Engineer: Which surface does this nanobody cover on its target, an Acinetobacter Knr4/Smi1-like domain-containing protein?

The target sequence is MAVILQNSTSAILTKISDELSGLPNQYIDFYKKTNGIIFTDSDEFSFYLTEIDDEISLEALFQIDAKNVNFDLLAMQREIGDDLPNVFWIIGGDAGGNFYLLHRHTQQIWYWDRTCLYGCDRLTEREIGQYYAMKMSFYELLTLIFQQIEKCKIIIKNK

The starting binder is EVQLVESGGGLVQPGGSLRLSCAASGRTDSIFVMGWFRQAPGQEREFVALITLRIGKTDYSDSAKGRFTISRDNAKNTVYLQMNSLKPEDTGVYFCAAASYFSVRINYWGQGTQVTVSS

Here is the predicted structure of the unmutated complex.
Amino acid sequence: MAVILQNSTSAILTKISDELSGLPNQYIDFYKKTNGIIFTDSDEFSFYLTEIDDEISLEALFQIDAKNVNFDLLAMQREIGDDLPNVFWIIGGDAGGNFYLLHRHTQQIWYWDRTCLYGCDRLTEREIGQYYAMKMSFYELLTLIFQQIEKCKIIIKNK
Amino acid sequence: EVQLVESGGGLVQPGGSLRLSCAASGRTDSIFVMGWFRQAPGQEREFVALITLRIGKTDYSDSAKGRFTISRDNAKNTVYLQMNSLKPEDTGVYFCAAASYFSVRINYWGQGTQVTVSS
């Protein structure tokens, strides 16, 4: 199992200053050092979520200017952000297309299950997706992530 | 863009079976979920089943549970709906559907395939 990391270049640092202002300092500080994290086999890293009585996996904390647009942090905010409560910031996802969210004020992590039954063909009309509190801060999530990285082959990719 | 093409519809007697197919083409790496909706005359389009493409998790409407099975073949970019124990109430146009990573709703639809359950 491997993890893909990317150093934050000066261009990335400029975008952090322009685009991540107002988010929790621990989140901003993470991106100043590391531009996202991608696990190559995401089903080996998971969290138990009491509300669904099941495990949820983490594939990625999304990257600024990602080569694969499906992992692009800022593109996700632009395309989805208006359909999301404004307290939430999309930070990452799983292999199933579900998202991890950061609550701007509490620093708590939430899970957005986007594969729930769709009603009409608009999520916002009935909130077809379900948001679940993970009872975990971003700091606590990072601690678990770095513990998992210690078990991985580390791949550093320049852009 | 993603294009969805359904096949496999037809006329069948009550209690019979049909297998629908939906082939996806184009930018198929941009979608994370595919599924089936159906529409009877005079009714709104209703959800039938979905499957997540990378991990294969499924969900079904109450009317489909126990009778229908959705599956995928990622090598062919195709999903299937196996429909067993068909009833006249299952008559309608069946639409393949997909959503991209950047959408909060179904944003790709096929043209539909007719299923008629009649004695």

Analyst: It covers a helical face including M76, E79 and I80, neighboring strands, and loops around N70, G97 and R114. Numbering is sequential along each chain, not an antibody scheme. All structures and binding outcomes here are computed, not measured.

Engineer: The first trial is L50S+R105W. Binder L50 grazes target T115, and binder R105 grazes target D83. How well does this variant bind?

Analyst: Far less well, according to the prediction. The binder shifts, with S50 against target L117 and W105 against target D83 and R126. The added contacts may come at the cost of a poorer overall fit.

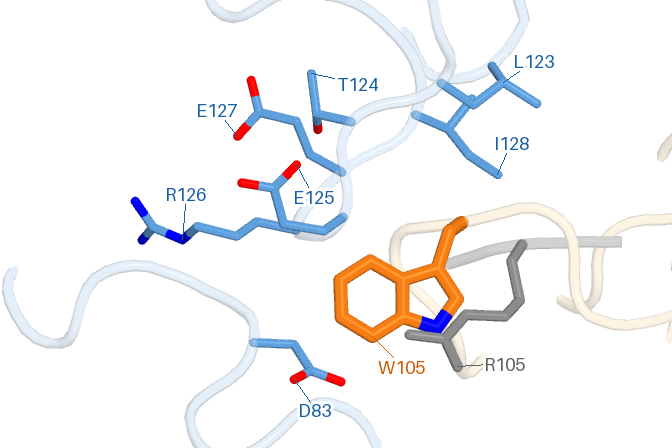
R105W near target D83 and R126, with the old side chain gray, the new one orange and target residues blue. Throughout, dashed lines are the polar contacts of just the one model drawn; the description keeps to bonds found in a majority of the models.

Engineer: Should I prioritize R54W+F102L? In CDR2, R54 forms a salt bridge with target E59 and touches A95. In CDR3, F102 rests on target V69, A75, M76 and E79.

Analyst: No, predicted binding falls sharply, and no reliable pose emerges. Tryptophan cannot form that salt bridge, but either substitution could be responsible.

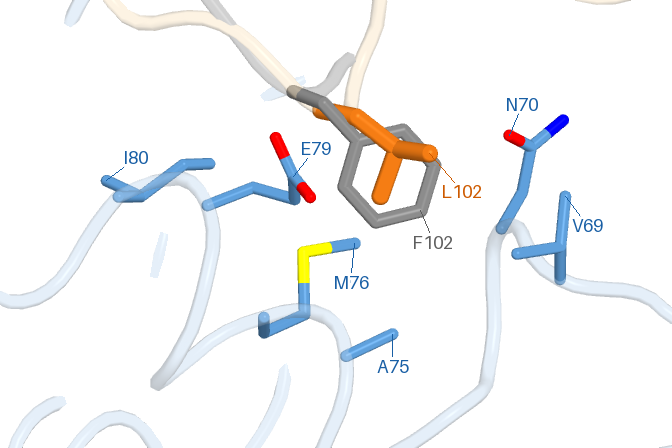
F102L near target V69, M76 and E79.

Engineer: Judge V104W+R105N. V104 sits against target I80, D83 and W112, while R105 skims D83. Does binding drop?

Analyst: Yes, steeply in the prediction, with no dependable placement. Tryptophan may be too large for valine's space.

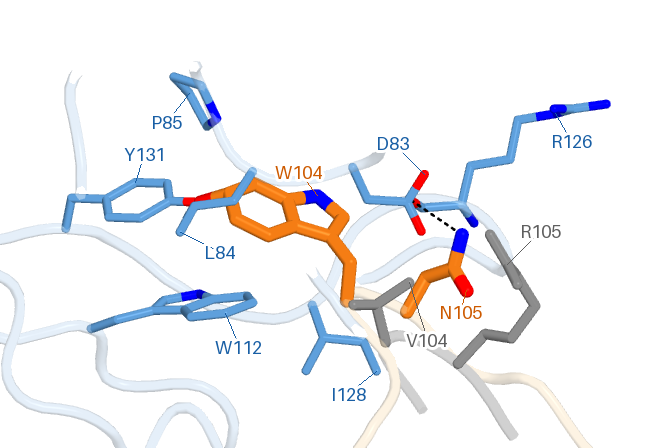
V104W+R105N near target D83, W112 and R126.

Engineer: How does Y101F+F102Y fare? Y101 touches target N70 and G97, and its backbone hydrogen-bonds to R114. F102 lies on the helical face.

Analyst: It is predicted to fare much worse, and the pose is uncertain. A hydroxyl leaves one ring and appears on the next, and I cannot separate the effects.

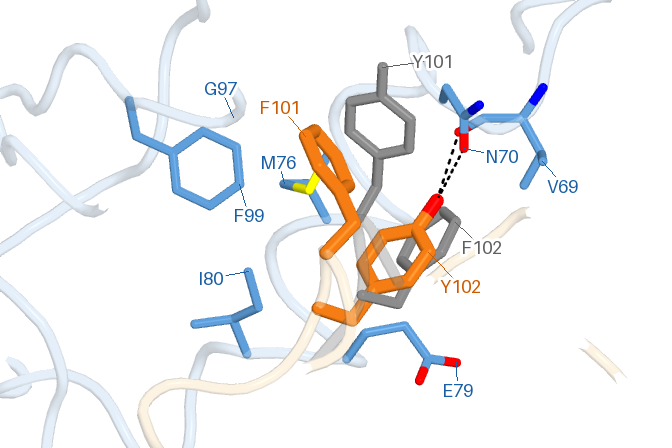
Y101F+F102Y near target N70, M76, E79 and G97.

Engineer: Is V33L+F102L worth prioritizing? V33, in CDR1, has no consistent contact, and F102 covers target V69, A75, M76 and E79.

Analyst: Yes, predicted binding rises, so this becomes the parent sequence. L33 reaches target T115, which binder F32 releases, and L102 keeps phenylalanine's partners. Leucine's extra reach at 33 may help, though neither substitution is isolated. R54W now looks the likelier problem in the second trial.

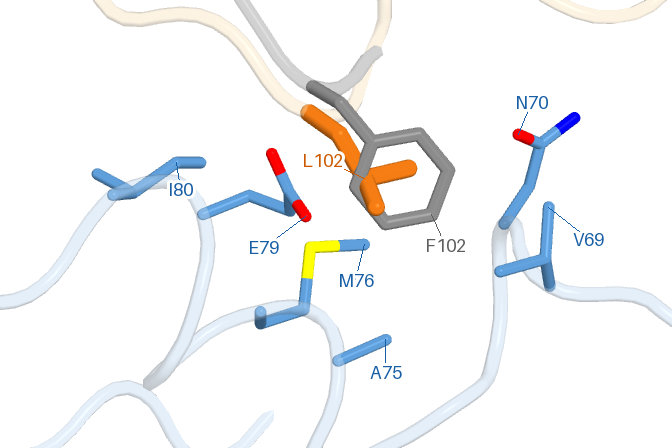
F102L near target V69, A75, M76 and E79.

Engineer: Does binding drop with R54P+L102Y? R54 pairs with target E59, and L102 occupies the helical patch.

Analyst: Yes, a large drop is predicted, without a credible pose. Proline removes the charge and constrains the backbone, while tyrosine may fit the patch poorly.

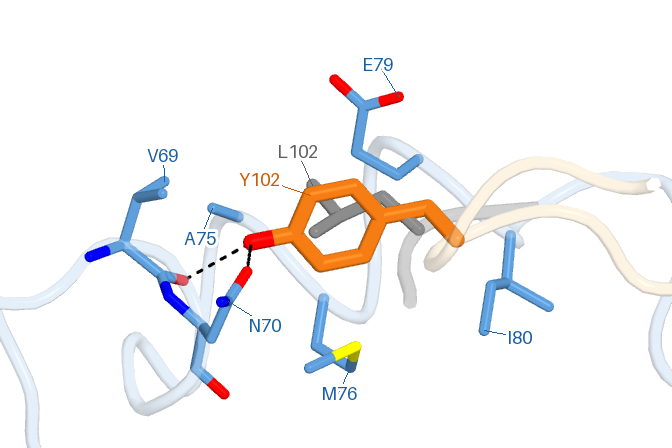
L102Y near target V69, M76 and E79.

Engineer: How well does D59R+S103L bind? Binder D59 has no regular partner, and the S103 backbone bonds to target R114.

Analyst: Its modelled binding is far weaker. Yet R59 hydrogen-bonds to the target backbone at C116 and C120 and touches L117, while L103 retains its bond. These contacts do not explain the loss.

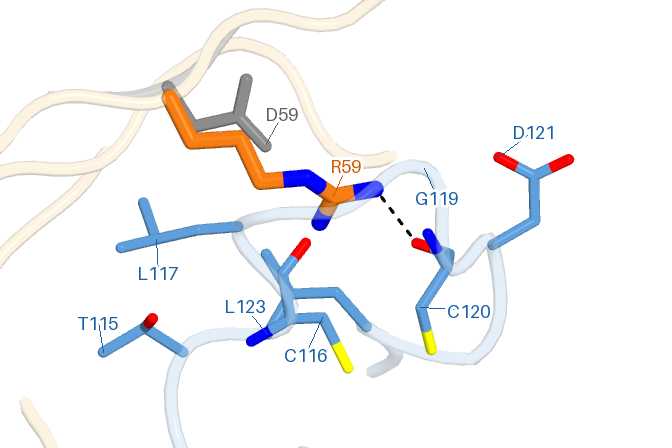
D59R near target C116, L117 and C120.

Engineer: Should I prioritize A99R+S100V? A99 makes no lasting contact, and the S100 backbone bonds to target R114.

Analyst: There is no particular reason to, as predicted binding is about unchanged. R99 adds a hydrogen bond to the backbone of target R114, and V100 keeps serine's bond, which needs no hydroxyl. The parent sequence stays.

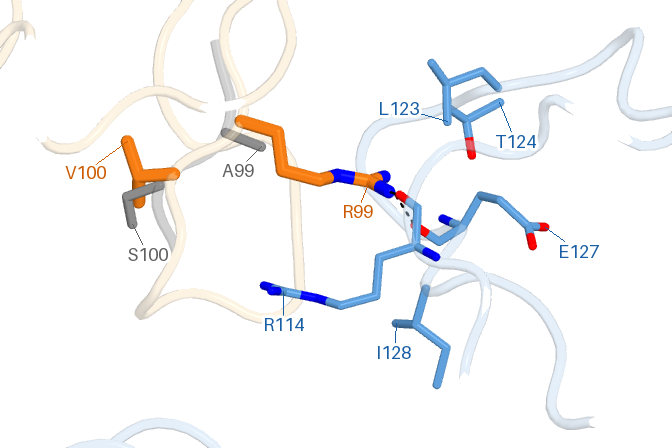
A99R+S100V near target R114 and I128.

Engineer: Judge L102Y+I106L. L102 lies against target V69, A75, M76 and E79, and I106 against E125. Does binding drop?

Analyst: Yes, in the prediction. Y102 keeps only M76 and E79, and L106 merely brushes the loop around E125. Binder R105 gains a bond to the target R126 backbone, but binder V104 loses I80. Tyrosine may seat CDR3 badly, consistent with both earlier variants carrying it.

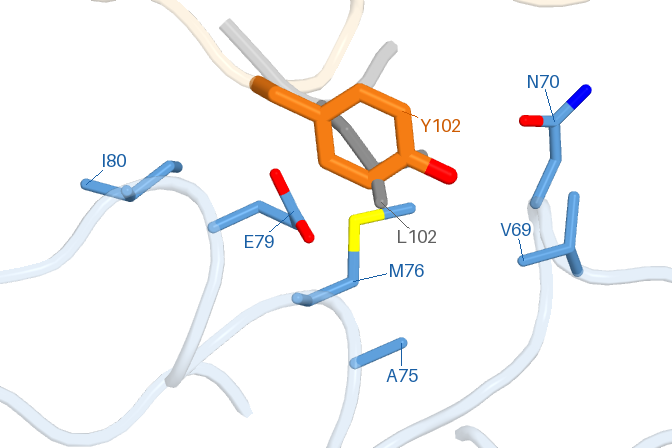
L102Y beside target A75, M76, E79 and I80.

Engineer: What about D29H+D59F? The D29 backbone bonds to target N70, and D59 has no stable contact.

Analyst: It is predicted to bind less well than the parent sequence. H29 preserves the bond, and F59 meets target T115 and L117. The cause is unclear, although both substitutions remove a negative charge.

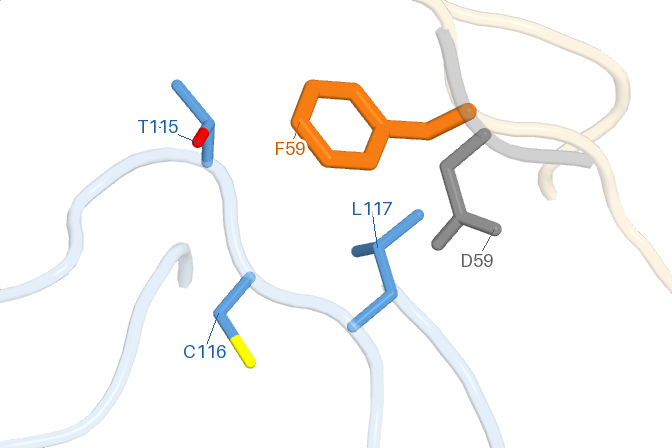
D59F near target T115, C116 and L117.

Engineer: Should I prioritize L33S+V104Y? L33 touches target T115, and V104 touches I80, D83 and W112.

Analyst: No, expected binding falls sharply, with no trustworthy pose. Serine gives up leucine's reach, and a large ring at 104 again may not fit.

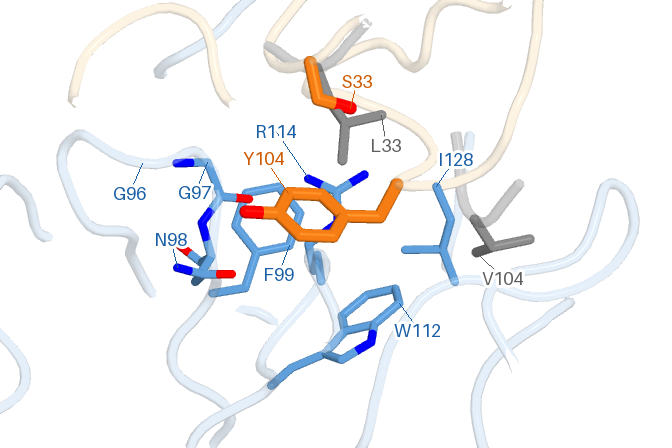
L33S+V104Y laid onto the parent's pose, near target F99, W112 and R114.

Engineer: Does L50Q+R105N lower binding? L50 brushes target T115 and L117. In this parent, R105 forms a salt bridge with target D83 and touches R126.

Analyst: Yes, predicted binding drops, and the pose moves. Q50 hydrogen-bonds to the target backbone at T115 and L117, while N105 only grazes I128. Losing arginine's charge and reach may outweigh the new bonds.

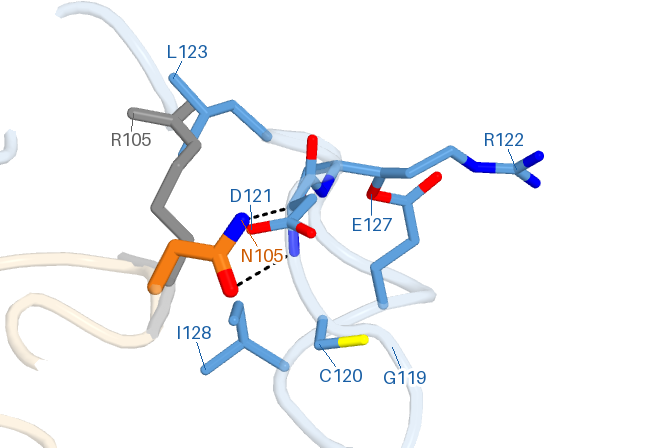
R105N near target L123, E127 and I128.

Engineer: How well does T52P+S103D bind? T52 rests on target T115, and the S103 backbone bonds to R114.

Analyst: It is expected to bind far less well, with no convincing placement. Proline could distort CDR2, or aspartate could be costly to bury near target I80.

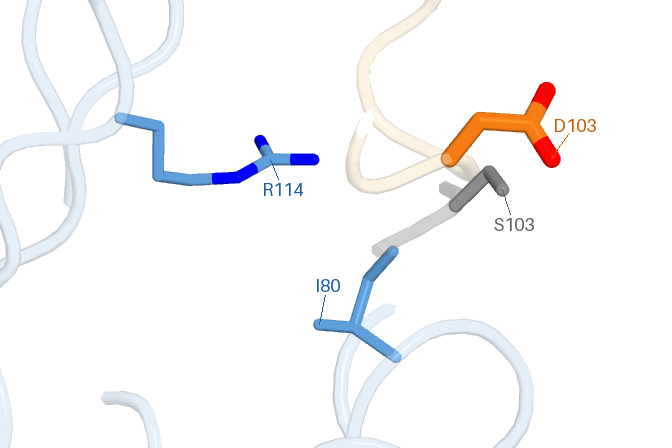
S103D near target I80 and R114.

Engineer: Would you prioritize A99R+S103A? A99 lacks a steady partner, and S103 has its backbone bond to target R114.

Analyst: Yes, predicted binding rises, making this the parent sequence. R99 bonds to the target backbone at R114 and I128, and lies against R114 despite their like charges. A103 keeps its bond. Binder D59, V104 and R105 gain contacts with target L117, I128 and R126, respectively. Since A99R gave no gain alongside S100V, alanine may help the loop settle, or valine may have masked a benefit.

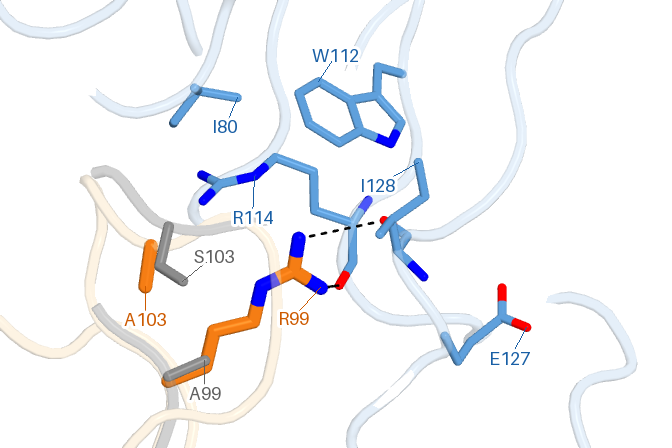
A99R+S103A near target I80, R114 and I128.

Engineer: Judge K57R+Y101F. K57 touches target L117, while Y101 touches N70 and G97 and bonds to R114. Does binding drop?

Analyst: Yes, heavily in the prediction. R57 adds a salt bridge to target D54 and a hydrogen bond to Y118, and F101 keeps tyrosine's contacts, so the contacts offer no explanation. Both variants with Y101F fare badly, which casts suspicion on losing the hydroxyl.

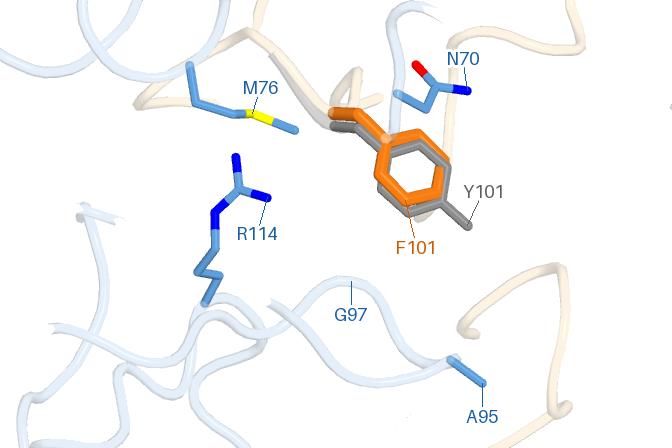
Y101F near target N70, G97 and R114.

Engineer: How does D29Q+R99Y bind? The D29 backbone bonds to target N70, and R99 bridges the target backbone at R114 and I128.

Analyst: Far more weakly in the prediction, and no pose is reliable. Tyrosine is unlikely to reproduce that bridge, though D29Q could also contribute.

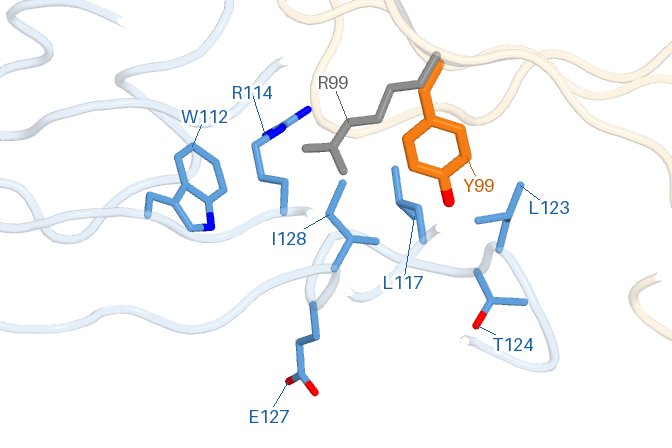
R99Y near target R114, L123 and I128.

Engineer: Should I prioritize L102A+R105L? L102 touches target V69, M76 and E79. R105 lies along target R126 and I128, bonding to the R126 backbone.

Analyst: No, predicted binding falls steeply. A102 reaches only E79, and L105 keeps the packing but loses the bond. Binder F37 gains target E125, while binder I106 loses L123. Alanine is probably too small to cover the helical patch.

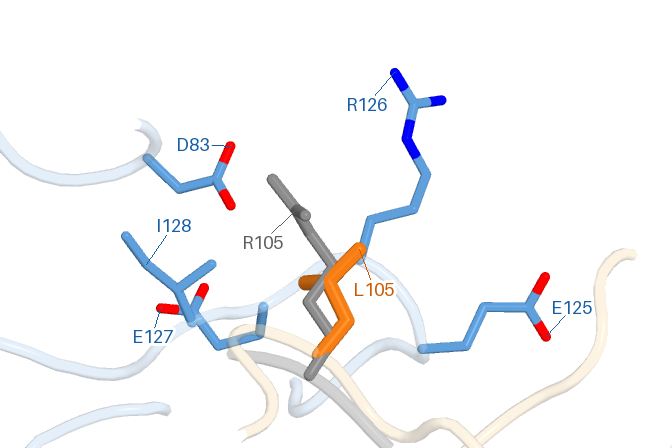
R105L near target D83, R126 and I128.

Engineer: Does binding drop with R27Y+S100E? R27 grazes target V69, and the S100 backbone bonds to R114.

Analyst: Yes, a large drop is expected. Y27 finds no consistent partner, and E100 loses the bond. Binder F37, T52 and R105 also lose contacts with target T124, T115 and R126, respectively. Glutamate may displace CDR3, since valine there kept the bond.

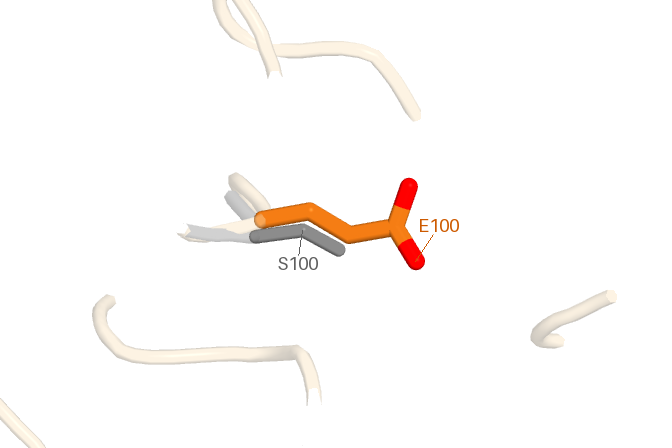
S100E, with no target residue close enough to be drawn.

Engineer: Which design is best overall?

Analyst: It carries V33L+A99R+F102L+S103A and is predicted to bind far better than the start, with a confidently modelled interface.

Its sequence is EVQLVESGGGLVQPGGSLRLSCAASGRTDSIFLMGWFRQAPGQEREFVALITLRIGKTDYSDSAKGRFTISRDNAKNTVYLQMNSLKPEDTGVYFCAARSYLAVRINYWGQGTQVTVSS

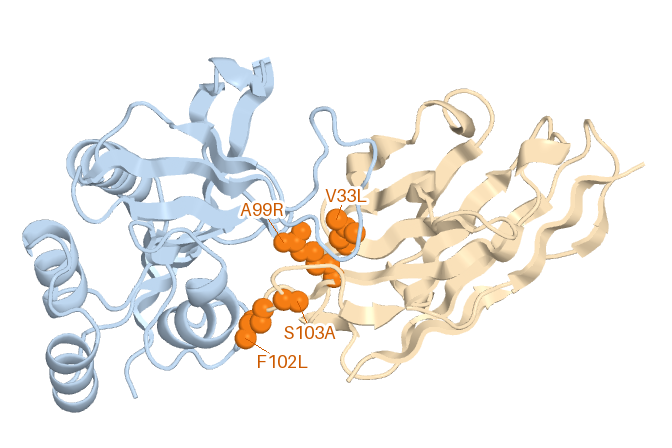
The final complex, with the target pale blue, the binder pale orange and side chains that differ from the start as orange spheres.

Engineer: What does this target want from a binder?

Analyst: The predictions favor a CDR3 whose backbone at 100, 101 and 103 bonds to target R114, with small side chains at 100 and 103 and tyrosine at 101. They favor leucine at 102 on the helical face, compact valine at 104 against target I80 and W112, and arginines at 99 and 105 reaching the target backbone. Beyond CDR3, binder L33 and T52 cover target T115, and binder R54 pairs with target E59.

They disfavor tyrosine or alanine at 102, large rings at 104, acids at 100 or 103, and prolines at 52 or 54. Because substitutions come in pairs, each preference is an inference, and extra contacts alone often bring no predicted gain.